Fitting an antibody to a porin

How can one binder suit both oily strands and charged, polar loops? This site on a porin from Aeromonas veronii presents aromatic and aliphatic side chains beside loops rich in acidic groups, which are costly to bury without partners. All structures and binding effects here are computed predictions, and none is a measurement.

Target sequence: MRNVGYITANTGYKNVASNNGIVQLTGDLDRGYAAKLGYEAPFGLALIAGLEQKEFNDTVDNFDGAESKKDWGLGASYTLEGLYLGASYSNSKVKYYGVGDNEEKTRGYELAASYNVDAWTPYVVYNNAETKETNERAIYTTLGLTYNFTSNFLAYSEYVFENAEVNSDDVVYAGLFYAF

Starting antibody Fv: VH: QVQLVQSGAEVKKPGSSVKVSCKASGGTSSFRSVGWVRQAPGQGLEWVGSVHLISGKANYARKFQGRVTITADKSSNIAYMELTSLRFEDTAVYYCARIEPPPPHPMSEKSSYYMRVWGQGTTVTVSS VL: QSALTQPPSASGSPGQSVTISCTGTYNDIEKHNYISWYQQHAGKVPKLMIFEVFYRLSGVPDRFSGSKSGNTASLTVSGLQAEDEADYYCSSFLKSDGKFVFGGGTKLTVL

Co-folded model of the target and the binder:
């Protein structure tokens, strides 16, 4: 079963700046490390705190010239039967190769809700990110729906509302997912 | 509503150099990268190179390596493209464009980029 | 170095469908969804129409669609209209090189 809630707290998608149309990093990873601390209460509350650092080589395929990316984040979720609620808050700092003040800081938060009824799981996700140095904001609202044919096979559809400072472009995504 | 405004048309002699500017205005201050694309009369679009506005990292098409320098002034949100040792075949319209990643989605290609916002173009004419 | 090959011209009558191809030198198009399509009317700046092979920007008529098969991406214009007469370029981001590449362009004529 796909766990939509872990998108907000536990995936590469919590790297909000790189996935929200503000910051995208393409260089080969030299090394990375992460740490997490979590708590799960018996009444369906879960809390998580995490740290992550990625370090990049200064190579020709490092399009942005990033040297390192440090992230920390906090997450909370609540699960009751078919209901899932999630929230996260993160901070990201990218250091670029070169001299001087070559840093870029981004904060982001995400709110998510889903409700599973039989094979159907409608969901909504709100993302809000802001970069200090550029004052660029990325604000997205996603409406989604999954249908499980089996535990290993599902279809999904998403509509993404973009409220960026540049131009607002909505996008529709749809596809199939199969796990062996 | 971001706009890219480029410097005016230039007429240059062979062997000289030209420096074209591209300024972002209209609500967004800076972006990750600005790309340069040229188009000779009656011909297609040709990639020249790019610069990342924060890191200053530049990438150049192999054809222009050694003759082009692309720079940025992040405090003013202006990118520059300088092309030296001008030849008659360098006569073209030179466009700047903002390089952006696509909107976030779990299935999106993480290394994909596109150019949505373009400058008006700067005509550079090389003639004796 | 990678290249994108387009037919130099295409044509159709109003109401018909026309497909413009974009074929890569290597299997980059087959392996990745990096292709974008740009429209350029005579004397105008290029306009981004489609990104990641398939996806239209808002404001682009739904008669424009993108697809791929093997190492060839395609732009299809159905229900051809006079204002669709323009030059069309595919492009790709070459991650290993940190660079873009454009196809040679296709001049679409509406008969």
């Amino acid at each position: 079963m796909r766990n939509v809630g872990y998108i907000t707290a536990n995936t590469g998608y919590k790297n909000v700046a790189s996935n929200n149309g503000i910051v995208q990093l393409t260089g080969d990873l030299d090394r990375g490390y992460a740490a997490k601390l979590g708590y799960e209460a018996p009444f369906g509350l879960a809390l998580i705190a995490g740290l992550e650092q990625k370090e990049f080589n200064d190579t020709v395929d490092n399009f942005d010239g990033a040297e390192s990316k440090k992230d920390w984040g906090l997450g909370a979720s609540y699960t009751l039967e078919g209901l899932y609620l999630g929230a996260s808050y993160s901070n990201s700092k990218v250091k670029y190769y070169g001299v001087g003040d070559n840093e870029e800081k981004t904060r982001g938060y995400e709110l998510a809700a889903s409700y599973n009824v039989d094979a159907w799981t409608p969901y909504v996700v709100y993302n809000n990110a802001e970069t200090k140095e550029t004052n660029e904001r990325a604000i997205y609202t996603t409406l989604g729906l999954t249908y499980n044919f089996t535990s290993n096979f599902l279809a999904y559809s998403e509509y993404v509302f973009e409220n960026a400072e540049v131009n607002s472009d909505d996008v529709v995504y749809a596809g199939l997912f199969y796990a062996f | 509503q971001v706009q890219l405004v480029q410097s005016g048309a230039e007429v240059k002699k062979p062997g000289s150099s030209v420096k074209v500017s591209c300024k972002a205005s209209g609500g967004t201050s800076s972006f990750r990268s600005v790309g340069w694309v040229r188009q000779a009369p009656g011909q297609g679009l040709e990639w020249v190179g790019s610069v990342h506005l924060i890191s200053g990292k530049a990438n150049y098409a192999r054809k222009f390596q050694g003759r082009v320098t692309i720079t940025a002034d992040k405090s003013s949100n202006i990118a520059y493209m300088e092309l030296t040792s001008l030849r008659f075949e360098d006569t073209a319209v030179y466009y700047c464009a903002r390089i952006e990643p696509p909107p976030p989605h779990p299935m999106s290609e993480k290394s994909s980029y596109y150019m949505r916002v373009w400058g008006q173009g700067t005509t550079v004419t090389v003639s004796s | 170095q990678s290249a994108l090959t387009q037919p130099p011209s295409a044509s159709g009558s109003p109401g018909q469908s026309v497909t413009i191809s974009c074929t890569g030198t290597y299997n980059d198009i087959e392996k990745h969804n990096y292709i974008s399509w740009y429209q350029q009317h005579a004397g105008k700046v290029p306009k981004l129409m489609i990104f990641e092979v398939f996806y239209r920007l808002s404001g682009v008529p739904d008669r424009f669609s993108g697809s791929k098969s093997g190492n060839t991406a395609s732009l299809t214009v159905s229900g051809l209209q006079a204002e669709d007469e323009a030059d069309y370029y595919c492009s790709s981001f070459l991650k290993s090189d940190g660079k873009f590449v454009f196809g040679g362009g296709t001049k679409l004529t509406v008969l």

Binder residues are marked HC (heavy chain) or LC (light chain), and unmarked residues are the target's. Numbering runs sequentially along each chain. Every trial is compared with the parent, the best design so far.

Trial 1. Q: Which way does binding move with HC K to W at position 57, M to F at 107 and S to N at 111? A: Upward, by prediction, and this becomes the parent. In CDR-H2, HC W57 gives up lysine's hydrogen bond to the T59 backbone but adds packing against D58, D64 and Y97. In CDR-H3, HC F107 extends methionine's Y156 contact to Y123, T146, L154 and E158, while HC N111 makes no lasting contact. Broader aromatic coverage probably helps, though the pose also shifts and no substitution is isolated.

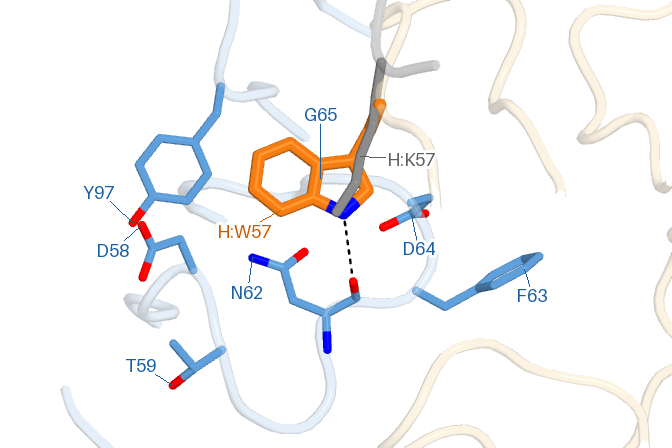
HC K to W at position 57 beside D58, N62 and Y97, with the old side chain gray, the new orange and target residues blue. Dashes in these pictures mark polar contacts in a single prediction; only those that persist from model to model count as bonds in the text.

Trial 2. Q: Imagine the parent with only LC Y to G at position 55. How would affinity compare? A: Predicted affinity is higher, so the substitution is kept. This CDR-L2 tyrosine hydrogen-bonds to E158 and lies against Y173 and A174, whereas glycine only grazes the strand. However, HC H105 and LC E52 now both hydrogen-bond to Y173, suggesting that the ring was crowding out better partners.

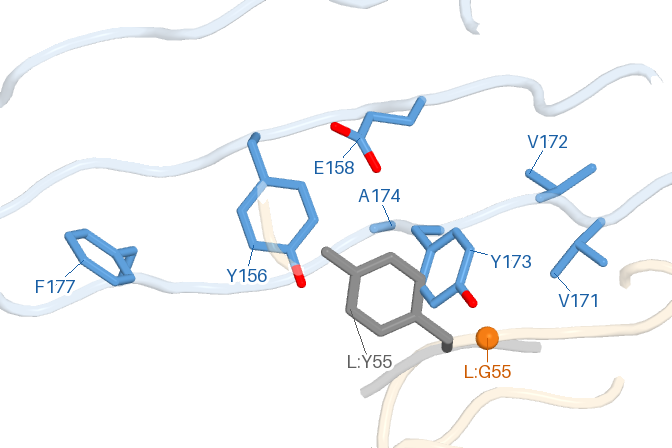
LC Y to G at position 55, with E158, Y173 and A174.

Trial 3. Q: Do HC S to Y at position 55, N to T at 59 and R to L at 98 damage binding? A: They do, in the model, and the parent stays. HC Y55 meets only Y96, as serine does, while HC H52 and HC I54 lose their packing there. HC T59 drops asparagine's hydrogen bond to the F63 backbone, and HC L98 leaves V166. The added ring may displace its CDR-H2 neighbours.

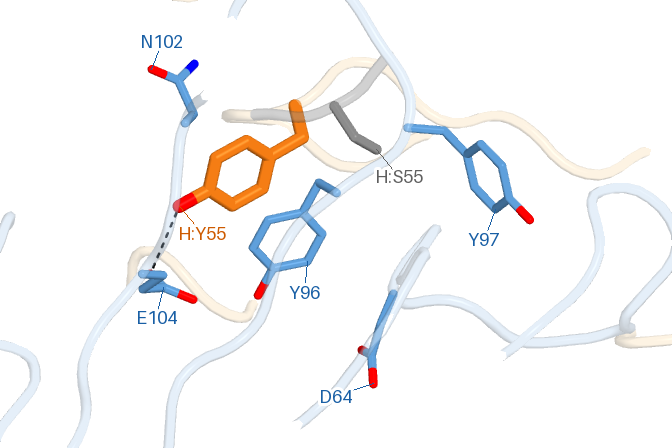
HC S to Y at position 55, with D64 and Y96.

Trial 4. Q: True or false: HC W to T at position 57 and P to Q at 106, with LC L to V at 57 and D to N at 97, would outperform the parent. A: False; predicted binding is far weaker. HC T57 retains only G65 from tryptophan's broad footprint, and HC Q106 trades proline's T142 contact for E158. LC V57 settles against D169 and LC N97 removes a like charge near D61, but these apparently cannot offset the lost packing.

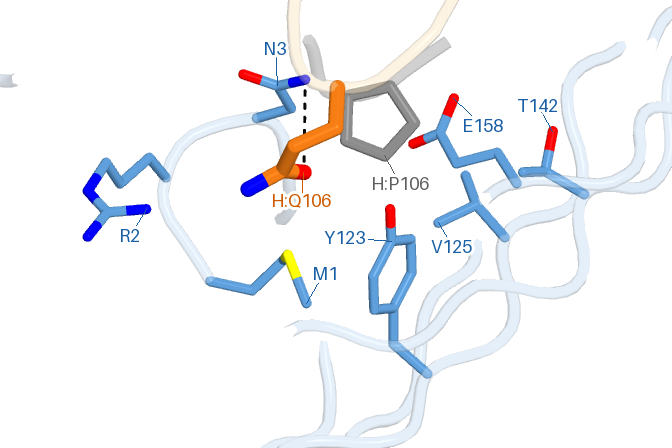
HC P to Q at position 106, with Y123, T142 and E158.

Trial 5. Q: Where does binding go with HC I to W at position 99, P to V at 102 and S to G at 108? A: Downward, by prediction. HC W99 touches only F63, like isoleucine, and the other two CDR-H3 positions contribute little contact before or after. Hydrogen bonds from HC N59 to F63 and HC E100 to N167 disappear, perhaps because extra bulk or a looser loop disturbs the fit.

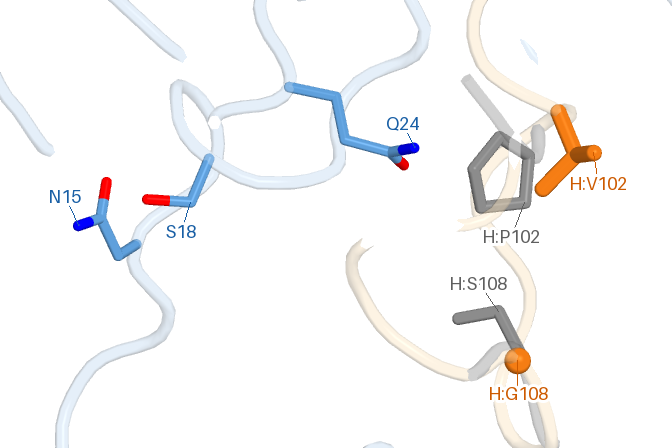
HC P to V at position 102 and S to G at 108, with N15, S18 and Q24.

Trial 6. Q: Picture LC F to L at position 51, F to W at 54, D to G at 97 and G to S at 98. How would affinity compare? A: It is predicted to be higher, and all four carry forward. Framework LC L51 keeps V171 but releases Y173, while LC W54 reaches beyond A174 and G175 to L176. In CDR-L3, LC G97 replaces a like-charge encounter with D61 by a backbone hydrogen bond, and LC S98 bonds to the V60 and F63 backbones. Wider packing and relieved repulsion may both contribute.

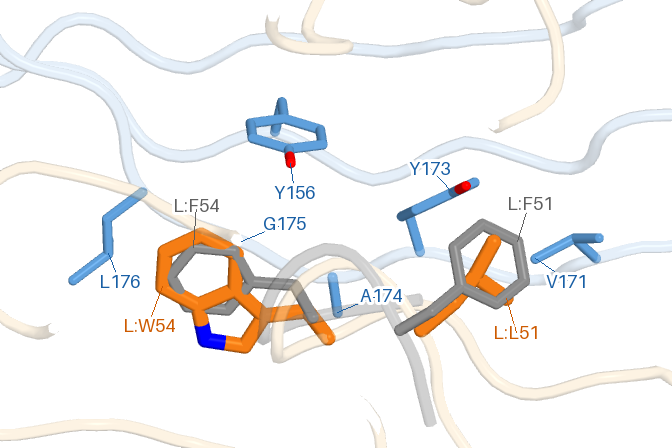
LC F to W at position 54 and F to L at 51, with V171, Y173 and L176.

Trial 7. Q: Does HC E to D at position 100 harm binding? A: It doesn't; modelled binding is about level, and the parent stays. The shorter CDR-H3 side chain loses glutamate's hydrogen bond to N167, so that bond seems dispensable.

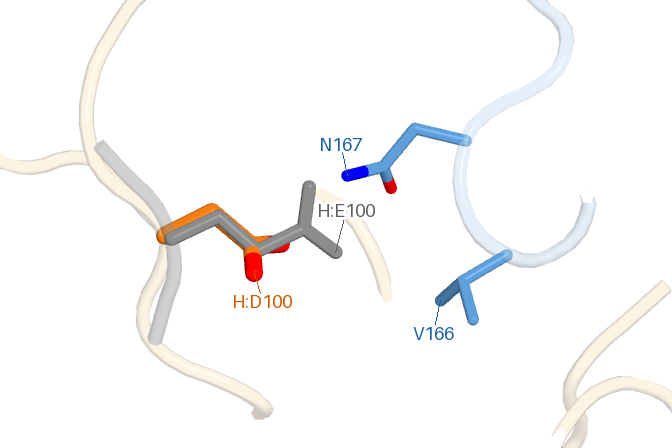
HC E to D at position 100, with V166 and N167.

Trial 8. Q: True or false: HC H to E at position 52, R to N at 98, P to W at 106 and S to N at 112 would beat the parent. A: False; predicted binding falls sharply. In the parent, HC H52 lies against D64 and Y96, HC R98 pairs with E136, HC P106 nestles among Y13, Y123, V125 and T142, and HC S112 bonds to Q24 through its backbone. The variant cannot be placed reliably, so repulsion from D64 or crowding by tryptophan is only conjecture.

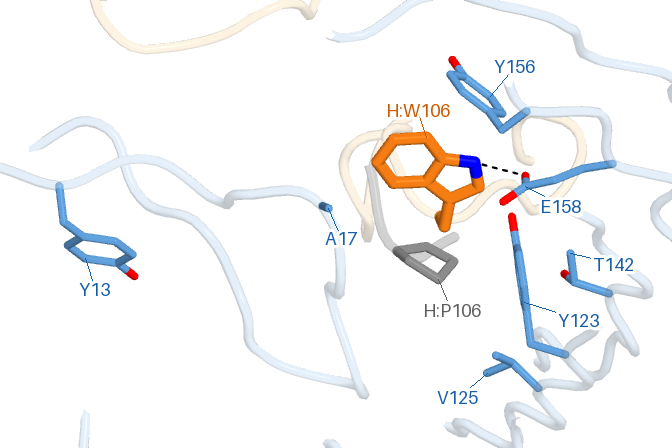
HC P to W at position 106, with Y13, Y123, V125 and T142.

Trial 9. Q: Which direction does binding take with HC Y to R at position 113? A: It stays roughly flat in the prediction, leaving the parent in place. Arginine preserves tyrosine's hydrogen bonds to Q24 and T26 and its F63 contact, and adds a salt bridge to D64. HC R116 meanwhile loses its bridge to E162, which may cancel the gain.

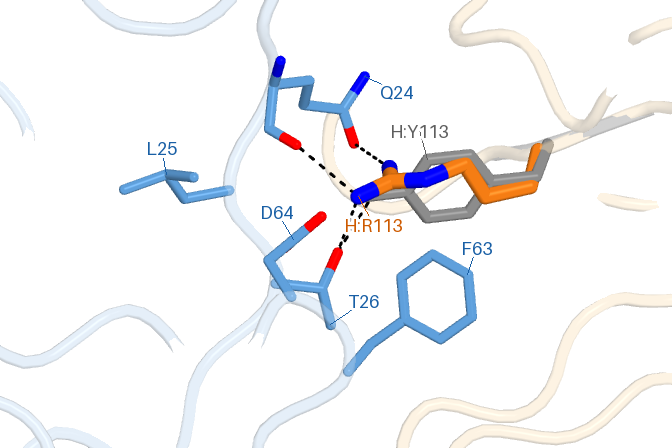
HC Y to R at position 113, with Q24, T26, F63 and D64.

Trial 10. Q: Suppose the parent takes HC I to L at position 99 and P to T at 106, plus LC S to T at 96. How would affinity compare? A: Computed affinity is lower. HC L99 still meets F63, and LC T96 still only brushes D61. HC T106 abandons proline's four packing partners for Y6 and hydrogen bonds to E158. That exchange is the likeliest cost, though it is not tested alone.

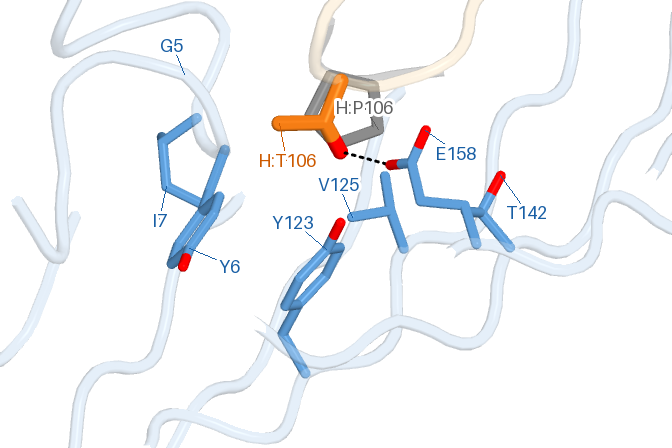
HC P to T at position 106, with Y6, Y123 and E158.

Trial 11. Q: Is binding damaged by HC S to M at position 33? A: No; it is predicted to hold steady, and the parent remains. Both side chains rest against F63 from CDR-H1, and the longer one finds no additional partner.

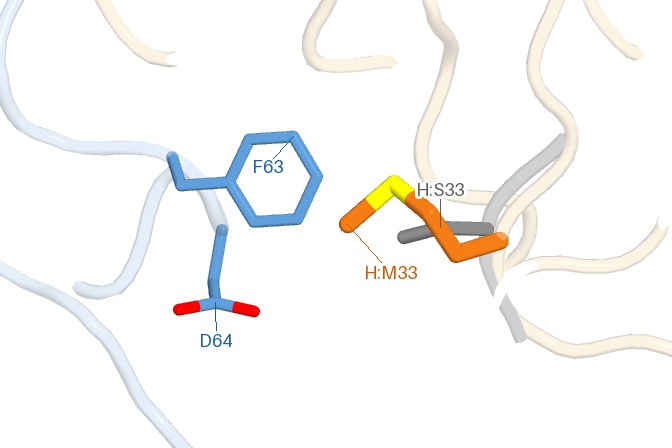
HC S to M at position 33, with F63 and D64.

Trial 12. Q: True or false: HC S to N at position 30, P to T at 101 and P to H at 106, with LC R to M at 56, would outperform the parent. A: False; it is expected to bind more weakly. HC N30 moves a hydrogen bond from E136 to Y140, HC T101 keeps Q24, and LC M56 preserves backbone pairing with V172. HC H106 bonds to E158 but retains only Y123 of proline's partners, again suggesting that this patch suits a compact nonpolar ring.

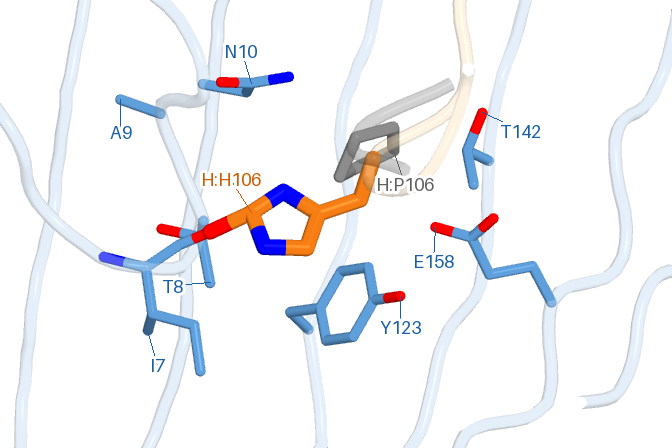
HC P to H at position 106, with Y123, T142 and E158.

Trial 13. Q: How does binding move with HC S to M at position 112, Y to L at 113 and R to G at 116, plus LC S to A at 58? A: Hardly at all, by prediction, so the parent stands. HC M112 and LC A58 keep their backbone bonds to Q24 and D170. HC L113 retains only F63, and HC G116 gives up E162 and N167. The contacts do not explain why these losses cost so little.

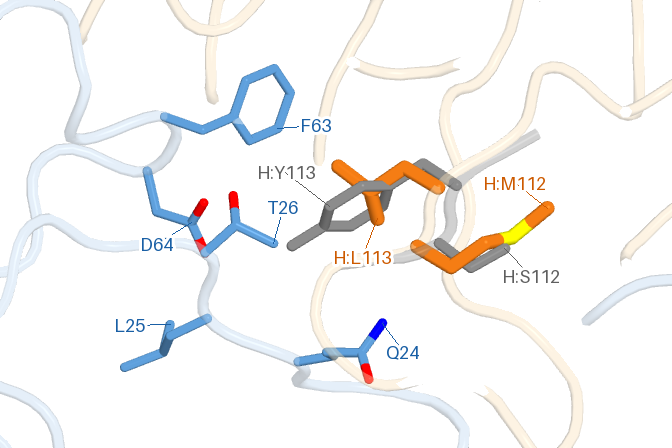
HC Y to L at position 113 and S to M at 112, with Q24, T26 and F63.

Trial 14. Q: Imagine HC R to S at position 32, with LC R to Q at 56 and G to E at 97. How would affinity compare? A: It is lower in the model. HC S32 forfeits arginine's salt bridges to E104 and E136 and its bond to the I22 backbone. LC Q56 still pairs with V172, but LC E97 loses glycine's bond to D61. Both losses make the binder less positive near acidic groups, a plausible penalty.

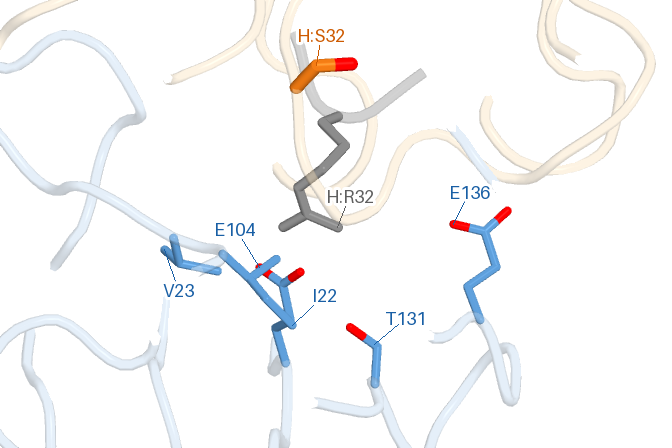
HC R to S at position 32, with I22, E104 and E136.

Trial 15. Q: Does HC S to T at position 108 hurt binding? A: It doesn't; predicted binding is about unchanged, and the parent is retained. Serine only skims N19 and threonine has no persistent partner, so this CDR-H3 side chain appears peripheral.

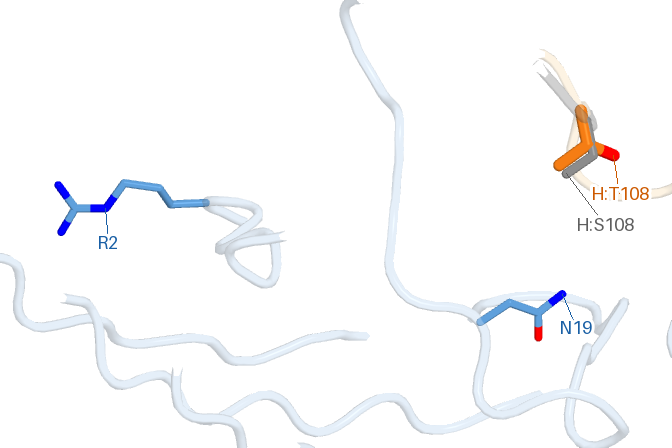
HC S to T at position 108, with R2 and N19.

The best design comes from trial 6 and includes the substitutions of trials 1 and 2. It is predicted to bind far better than the start, with a confidently modelled interface.

Final sequence: VH: QVQLVQSGAEVKKPGSSVKVSCKASGGTSSFRSVGWVRQAPGQGLEWVGSVHLISGWANYARKFQGRVTITADKSSNIAYMELTSLRFEDTAVYYCARIEPPPPHPFSEKNSYYMRVWGQGTTVTVSS VL: QSALTQPPSASGSPGQSVTISCTGTYNDIEKHNYISWYQQHAGKVPKLMILEVWGRLSGVPDRFSGSKSGNTASLTVSGLQAEDEADYYCSSFLKSGSKFVFGGGTKLTVL

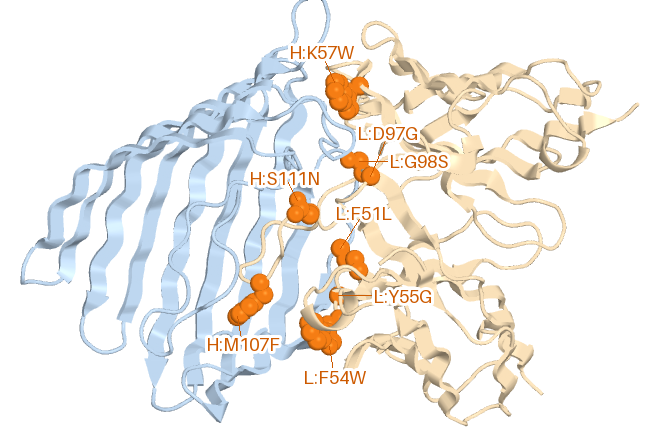
The final complex, with the target pale blue, the binder pale orange and side chains that differ from the start as orange spheres.

What does this target want? The predictions favor broad aromatic side chains at HC 57 against the loop around D64, at HC 107 near L154 and Y156, and at LC 54 along A174 to L176, although each arrives with other substitutions. The clearest single lesson is glycine at LC 55, which seems to leave Y173 accessible to HC H105 and LC E52. The models also favor proline at HC 106 against Y123 and V125, arginine at HC 32 between E104 and E136, and small residues at LC 97 and 98 that bond to the loop around D61.

They lean against acidic side chains near D61, replacing HC P106, and extra bulk at HC 55 or 99, though these cautions all rest on combined substitutions. HC 33, 100, 108 and 113 tolerate the replacements tried, without a predicted gain.